# Side-chain substitutions in a minibinder against a bacterial thiamine-binding domain protein

A leucine, one helical turn from an aspartate and a lysine, marks the site examined here on a bacterial thiamine-binding protein domain-containing protein. The surrounding surface is largely helical and rich in alanine.

Target sequence: MLAEIQVVPRPVGTADDRYKHVDAAIAVIQASGLRFEVHALGTVVEGPADKVWLLLQAVHQATLEAGAERTLSIIKVSSGAQAGGPSVADLVRKFRP

Starting design, a 63-residue minibinder: MKEVIRNIFNNGIAARRAGDRRKAIVLFRIHIRAARMAPSPEDTEDEKRKFRQAQRELRELQQ

Modelled complex:
Amino acid sequence: MLAEIQVVPRPVGTADDRYKHVDAAIAVIQASGLRFEVHALGTVVEGPADKVWLLLQAVHQATLEAGAERTLSIIKVSSGAQAGGPSVADLVRKFRP
Amino acid sequence: MKEVIRNIFNNGIAARRAGDRRKAIVLFRIHIRAARMAPSPEDTEDEKRKFRQAQRELRELQQ
Repeated sequence: MLAEIQVVPRPVGTADDRYKHVDAAIAVIQASGLRFEVHALGTVVEGPADKVWLLLQAVHQATLEAGAERTLSIIKVSSGAQAGGPSVADLVRKFRP
Repeated sequence: MKEVIRNIFNNGIAARRAGDRRKAIVLFRIHIRAARMAPSPEDTEDEKRKFRQAQRELRELQQ
């Protein structure tokens, strides 16, 4: 399963740590052991569907556990009928001339 | 599922050892939440011990 998640906590951090809440979300992704790639507008994660869904929920909650008053998560998922659906590389290659 | 939950715990321990108190607190809270959501009848004694340890670690970090 391939997913992209962007978390938008309110506030994004504190006066002493401007990105505290976003950094908490990234720390959870890093701690997951799943393959991931950080982009400008979100983080791509790849792995078995059960692990990815658990991680998406954990990442969403991480901003609240770090102290955000509320959070918005924007999530895109891609799955195949069988394990090992298209990777990020496969999708990019398909759309490049 | 249990691999991700275990990895989060291990990274919580690593963050505590590195002195990153805030990161450790977040990782232990997330571990506890995720472990409660995963079905438990087949949890190993190691997994149960880590859950209790995460609770203990979190209490100590928040004092």

All structures and effects on binding are computed, and none has been tested experimentally. Each mutant is made from, and compared with, the working design, the best sequence up to that point.

## M1H

Binder M1, in the N-terminal loop, rests against target D50 and L54. The predicted effect of M1H on affinity is detrimental. Histidine only grazes target D50, K51 and L54, so it seems to give up methionine's packing without supplying anything in return.

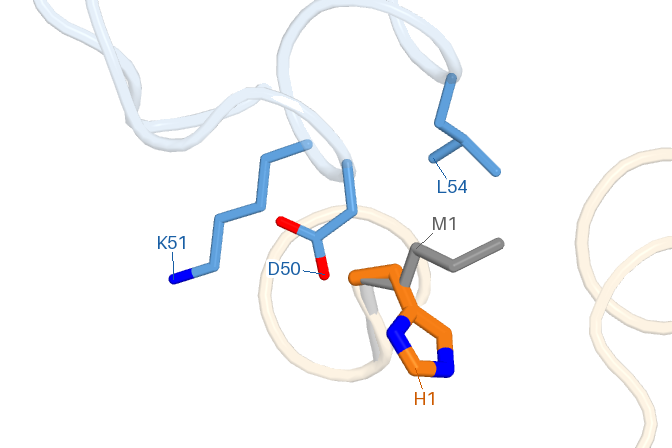
M1H beside target D50, K51 and L54, with the old side chain gray, the new one orange and target residues blue. Dashes in these pictures mark polar contacts in a single prediction; only those that persist from model to model count as bonds in the text.

## I30N

Binder I30, in helix 2, lies among target V28, A58, Q61 and A62. The I30N mutant's predicted affinity falls sharply. No reliable bound arrangement emerges, plausibly because a polar amide is costly to bury in this mostly nonpolar patch.

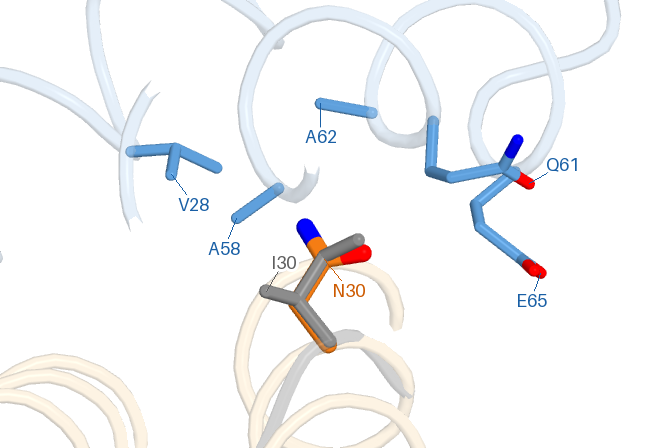
I30N overlaid on the earlier pose, with target V28, A58, Q61 and A62.

## R22D+R33P

In binder helix 2, R22 forms a salt bridge with target D17 near the like-charged K20, while R33 contacts target Q61 and pairs with E65. The modelled reading of R22D+R33P is a large loss in affinity. The complex cannot be placed with confidence. Proline may disrupt the helix, although its effect is not isolated.

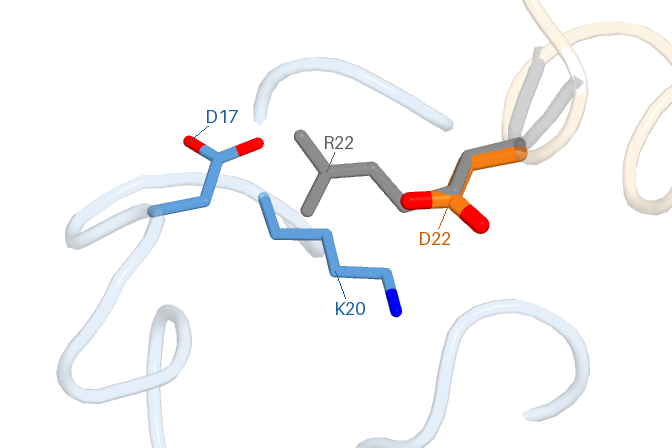
R22D with target D17 and K20.

## R29K+I30M

Binder R29, in helix 2, lies against target E65 and hydrogen-bonds to its backbone, while I30 occupies the patch around target A58. The expected effect of R29K+I30M on affinity is unfavorable. The new contacts are uncertain. Flexible methionine may fit less well than a branched side chain, but either mutation could contribute.

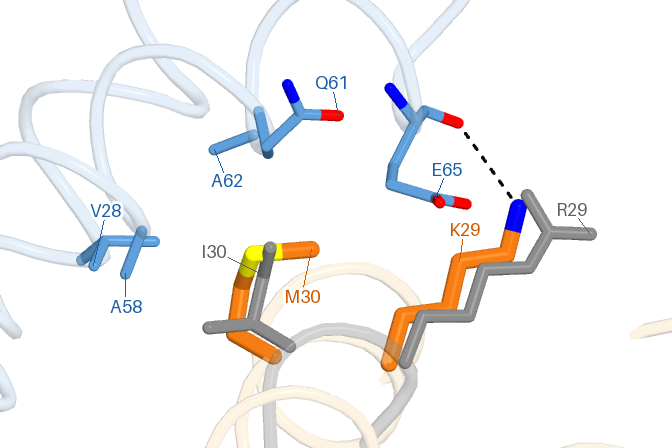
R29K+I30M with target V28, A58, Q61, A62 and E65.

## N7V

Binder N7, in helix 1, touches target S32 and hydrogen-bonds to its backbone. The N7V mutant's computed affinity decreases greatly. Its binding geometry is unresolved, and valine's inability to form that side-chain hydrogen bond is a likely cause.

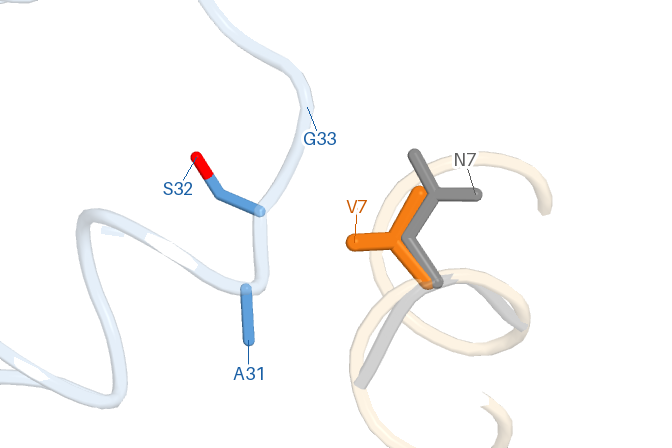
N7V overlaid on the earlier pose, with target A31, S32 and G33.

## L27M

Binder L27, in helix 2, sits against target V28. For L27M, the prediction reads as a large loss in affinity. No dependable complex results. Since methionine is also hydrophobic, shape appears to matter here.

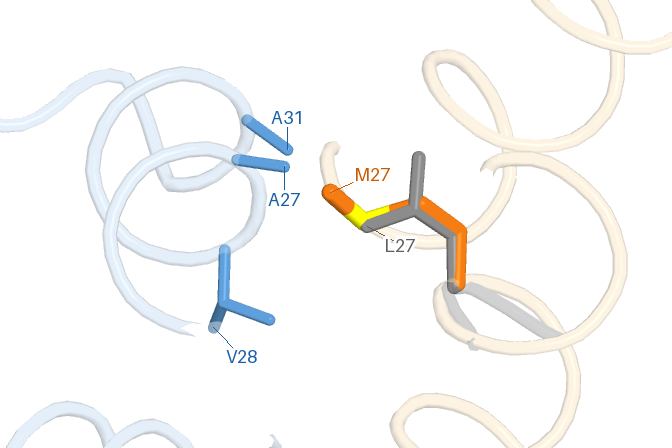
L27M overlaid on the earlier pose, with target A27, V28 and A31.

## L27V

L27V shortens the same binder leucine where it meets target V28. The predicted effect on affinity is strongly detrimental. The binder's placement is again uncertain. Valine may lack the necessary reach, and it also favors helices less than leucine does.

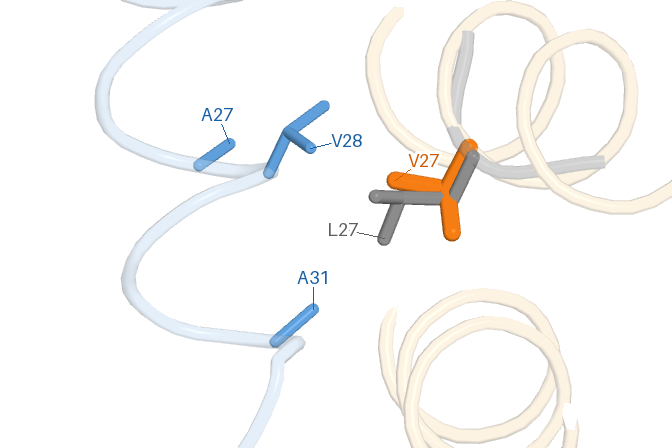
L27V overlaid on the earlier pose, with target A27, V28 and A31.

## N11A+R29K

Binder N11, in helix 1, contacts target A31, and binder R29 bonds to the backbone of target E65. The N11A+R29K mutant's predicted affinity increases, and it becomes the working design. Alanine keeps the A31 contact, lysine forms a salt bridge with E65, and binder V26 now reaches target A62. The charge pair and the better nonpolar match may both help, and their contributions cannot be separated.

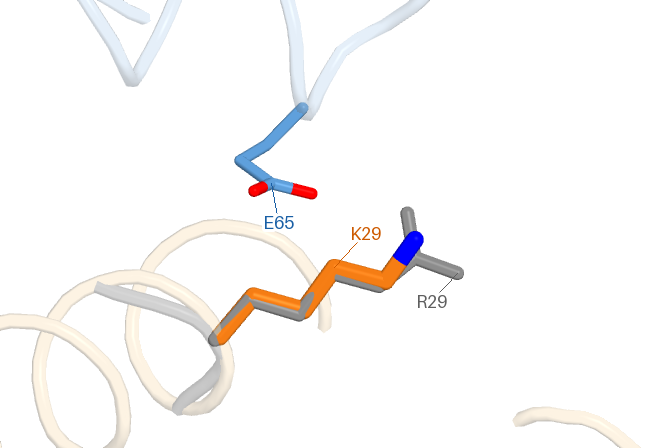
R29K with target E65.

## V4E+N7L

Binder V4, in helix 1, nestles against target S32, K51 and L54, while binder N7 bonds to the target S32 backbone. The modelled reading of V4E+N7L is a steep loss in affinity. No trustworthy pose is obtained. Placing a charge beside leucine and removing a hydrogen-bonding amide are both plausible causes.

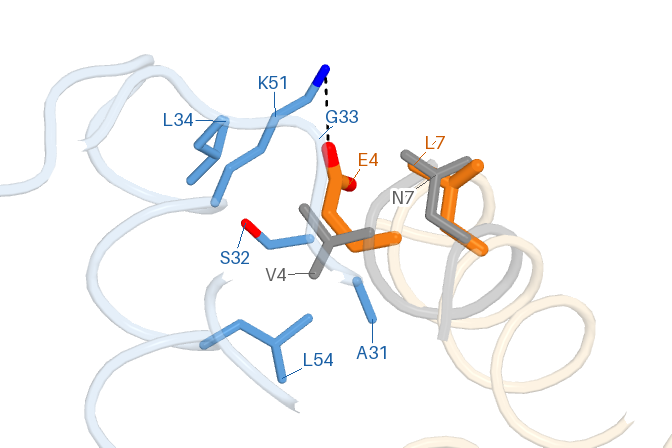
V4E+N7L with target A31, S32, K51 and L54.

## M1R+K29N

Binder M1 touches target D50 and L54, with a backbone hydrogen bond to D50, and binder K29 pairs with target E65. The expected effect of M1R+K29N on affinity is severely detrimental. Arginine retains only the L54 contact, and asparagine replaces the salt bridge with a hydrogen bond. Weaker engagement of either acidic target residue could be responsible.

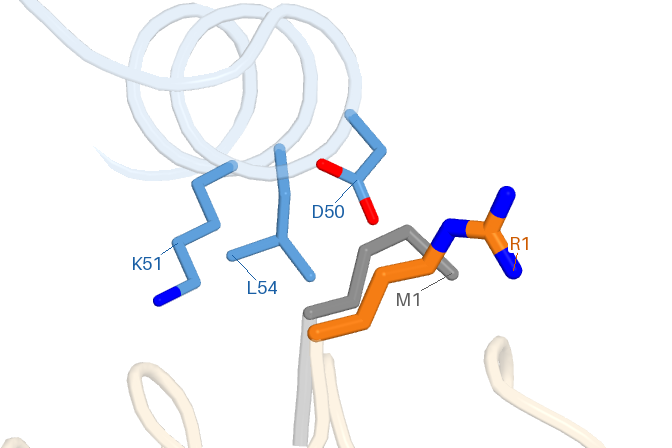
M1R with target D50, K51 and L54.

## R22D+K23I

In the working design's helix 2, R22 leans on target K20 and K23 on target A27. The R22D+K23I mutant's predicted affinity is essentially maintained, and neither mutation is carried forward. Both new side chains keep the same partners, suggesting that this edge of the interface tolerates varied chemistry.

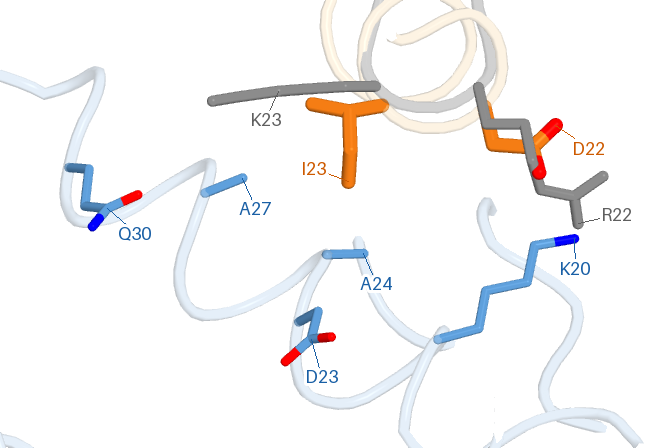
R22D+K23I with target K20, D23, A24, A27 and Q30.

## L27D

L27D replaces the binder leucine that covers target V28 with an acid. The prediction points to a large loss in affinity. The bound arrangement is undetermined, but a short, charged side chain presumably offers neither leucine's shape nor its nonpolar surface.

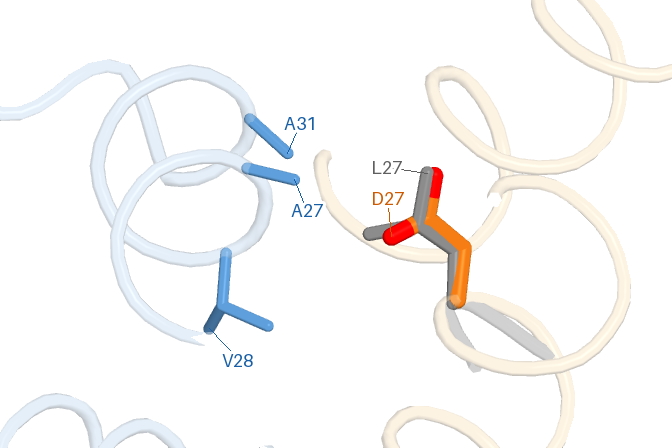
L27D overlaid on the earlier pose, with target A27, V28 and A31.

## M1S

M1S exchanges the binder methionine lying against target D50 and L54 for a small polar residue. The computed effect on affinity is beneficial, and the mutation joins the working design. Serine gives up the packing but keeps the backbone hydrogen bond to target D50 and adds one from its hydroxyl. This close polar pairing probably supplies what histidine and arginine do not.

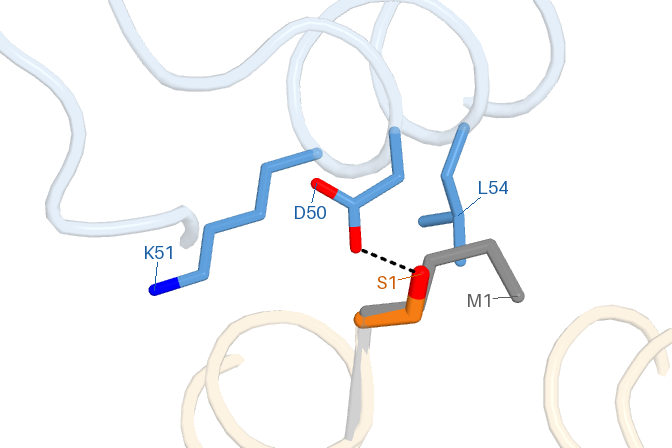
M1S with target D50, K51 and L54.

## R22K+I30V

Binder R22 now pairs with target D17 near K20, and binder I30 contacts target A58, Q61 and A62. The R22K+I30V mutant's modelled affinity is about unchanged, so the working design stands. Lysine scarcely reaches target D17, while valine meets target V28, A58 and A62. The salt bridge to target E65 passes from binder K29 to R33, and binder V26 loses target A62. These gains and losses may roughly cancel.

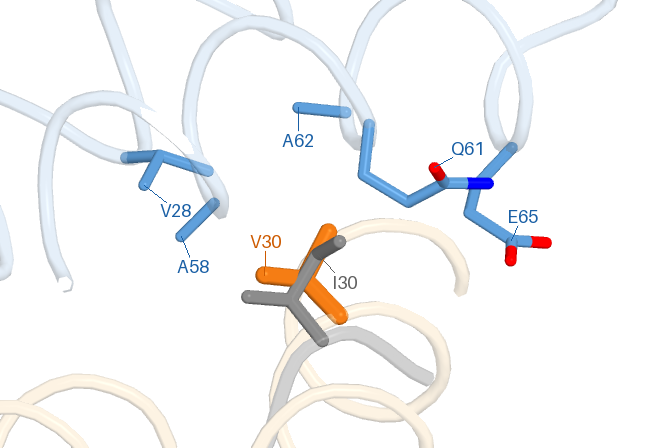
I30V with target V28, A58, Q61 and A62.

## I8F

Binder I8, in helix 1, only brushes target V28 and A31. The predicted reading of I8F is a gain in affinity, and the mutation is carried forward. The ring settles against target V28, A31, S32, L54, L55 and A58, and binder I30 regains contact with V28. Phenylalanine apparently fills a hydrophobic space between the target helices that isoleucine leaves open.

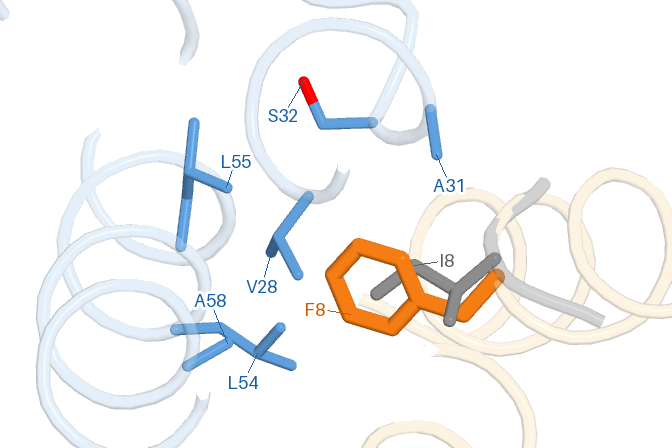
I8F with target V28, A31, S32, L54, L55 and A58.

## I5Y

Binder I5, in helix 1, rests on target L54. The expected effect of I5Y on affinity is strongly unfavorable. Tyrosine still touches the same leucine, so the contacts do not explain the loss.

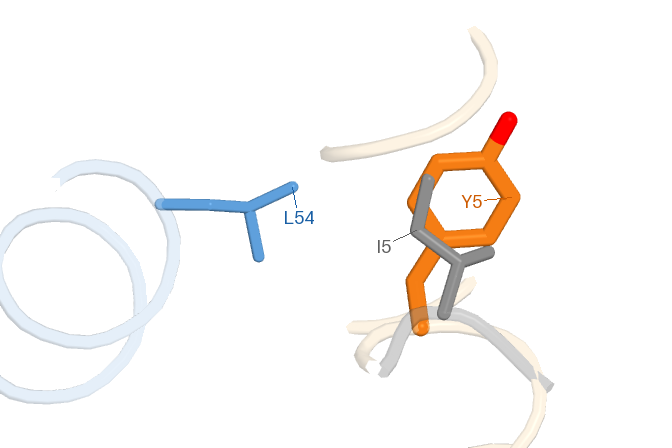
I5Y with target L54.

## K29L

Binder K29 lies along target E65 and forms a salt bridge with it. The K29L mutant's predicted affinity decreases. Leucine preserves the packing but cannot pair with the carboxylate, which suggests that the positive charge itself contributes.

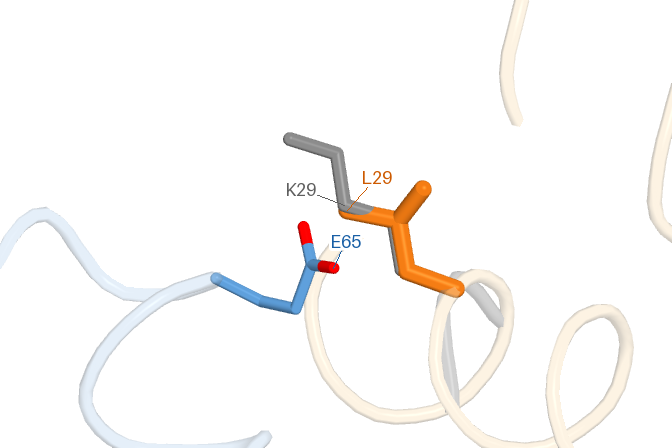
K29L with target E65.

## V4D

Binder V4 contacts target S32, K51 and L54. For V4D, the prediction reads as a large loss in affinity. Aspartate still meets K51 and L54 but leaves S32. Binder S1 also loses its hydrogen bonds to target D50, and binder I5 parts from target L54. A poorly solvated charge may unseat the binder's N-terminal end, consistent with the result for V4E+N7L.

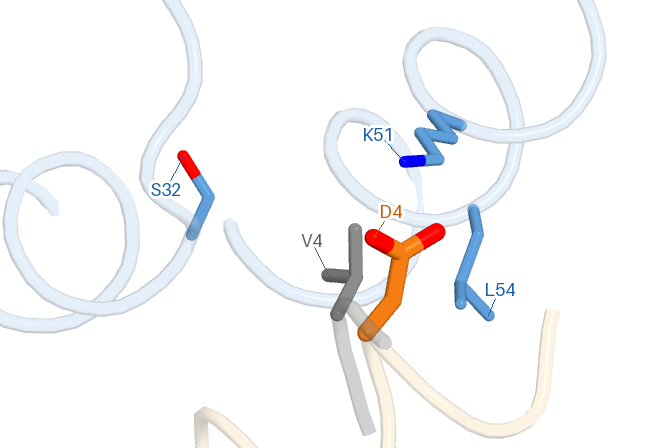
V4D with target S32, K51 and L54.

## M1S+I8F+N11A+R29K

The best design of the series combines these four mutations. It ranks far above the starting design in the predictions, and its interface is modelled with confidence.

Final sequence: SKEVIRNFFNAGIAARRAGDRRKAIVLFKIHIRAARMAPSPEDTEDEKRKFRQAQRELRELQQ

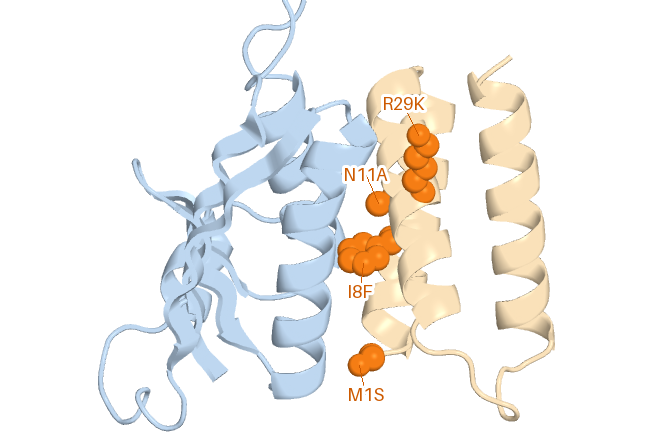
The final complex, with the target pale blue, the binder pale orange and the side chains changed by M1S+I8F+N11A+R29K as orange spheres.

## What the target asks of a binder

The predictions favor a closely fitted nonpolar center. On binder helix 1, this means phenylalanine at position 8 between the target helices, with V4 and I5 against target L54. On helix 2, it means leucine at 27 over target V28 and a branched hydrophobic residue at 30, where isoleucine serves and valine is tolerated alongside R22K.

Around that center, they favor specific polar partners: serine at binder position 1 for target D50, asparagine at 7 for the target S32 backbone, and lysine at 29 for target E65. Alanine at binder position 11 is compatible with target A31, although it is never tested alone, and binder positions 22 and 23 appear permissive.

The changes to avoid in the binder, by the same predictions, are acids at 4 or 27, asparagine at 30, loss of the amide at 7 or the charge at 29, and probably proline within helix 2. Hydrophobicity alone appears insufficient, since tyrosine at 5 and methionine or valine at 27 each carry a large predicted cost.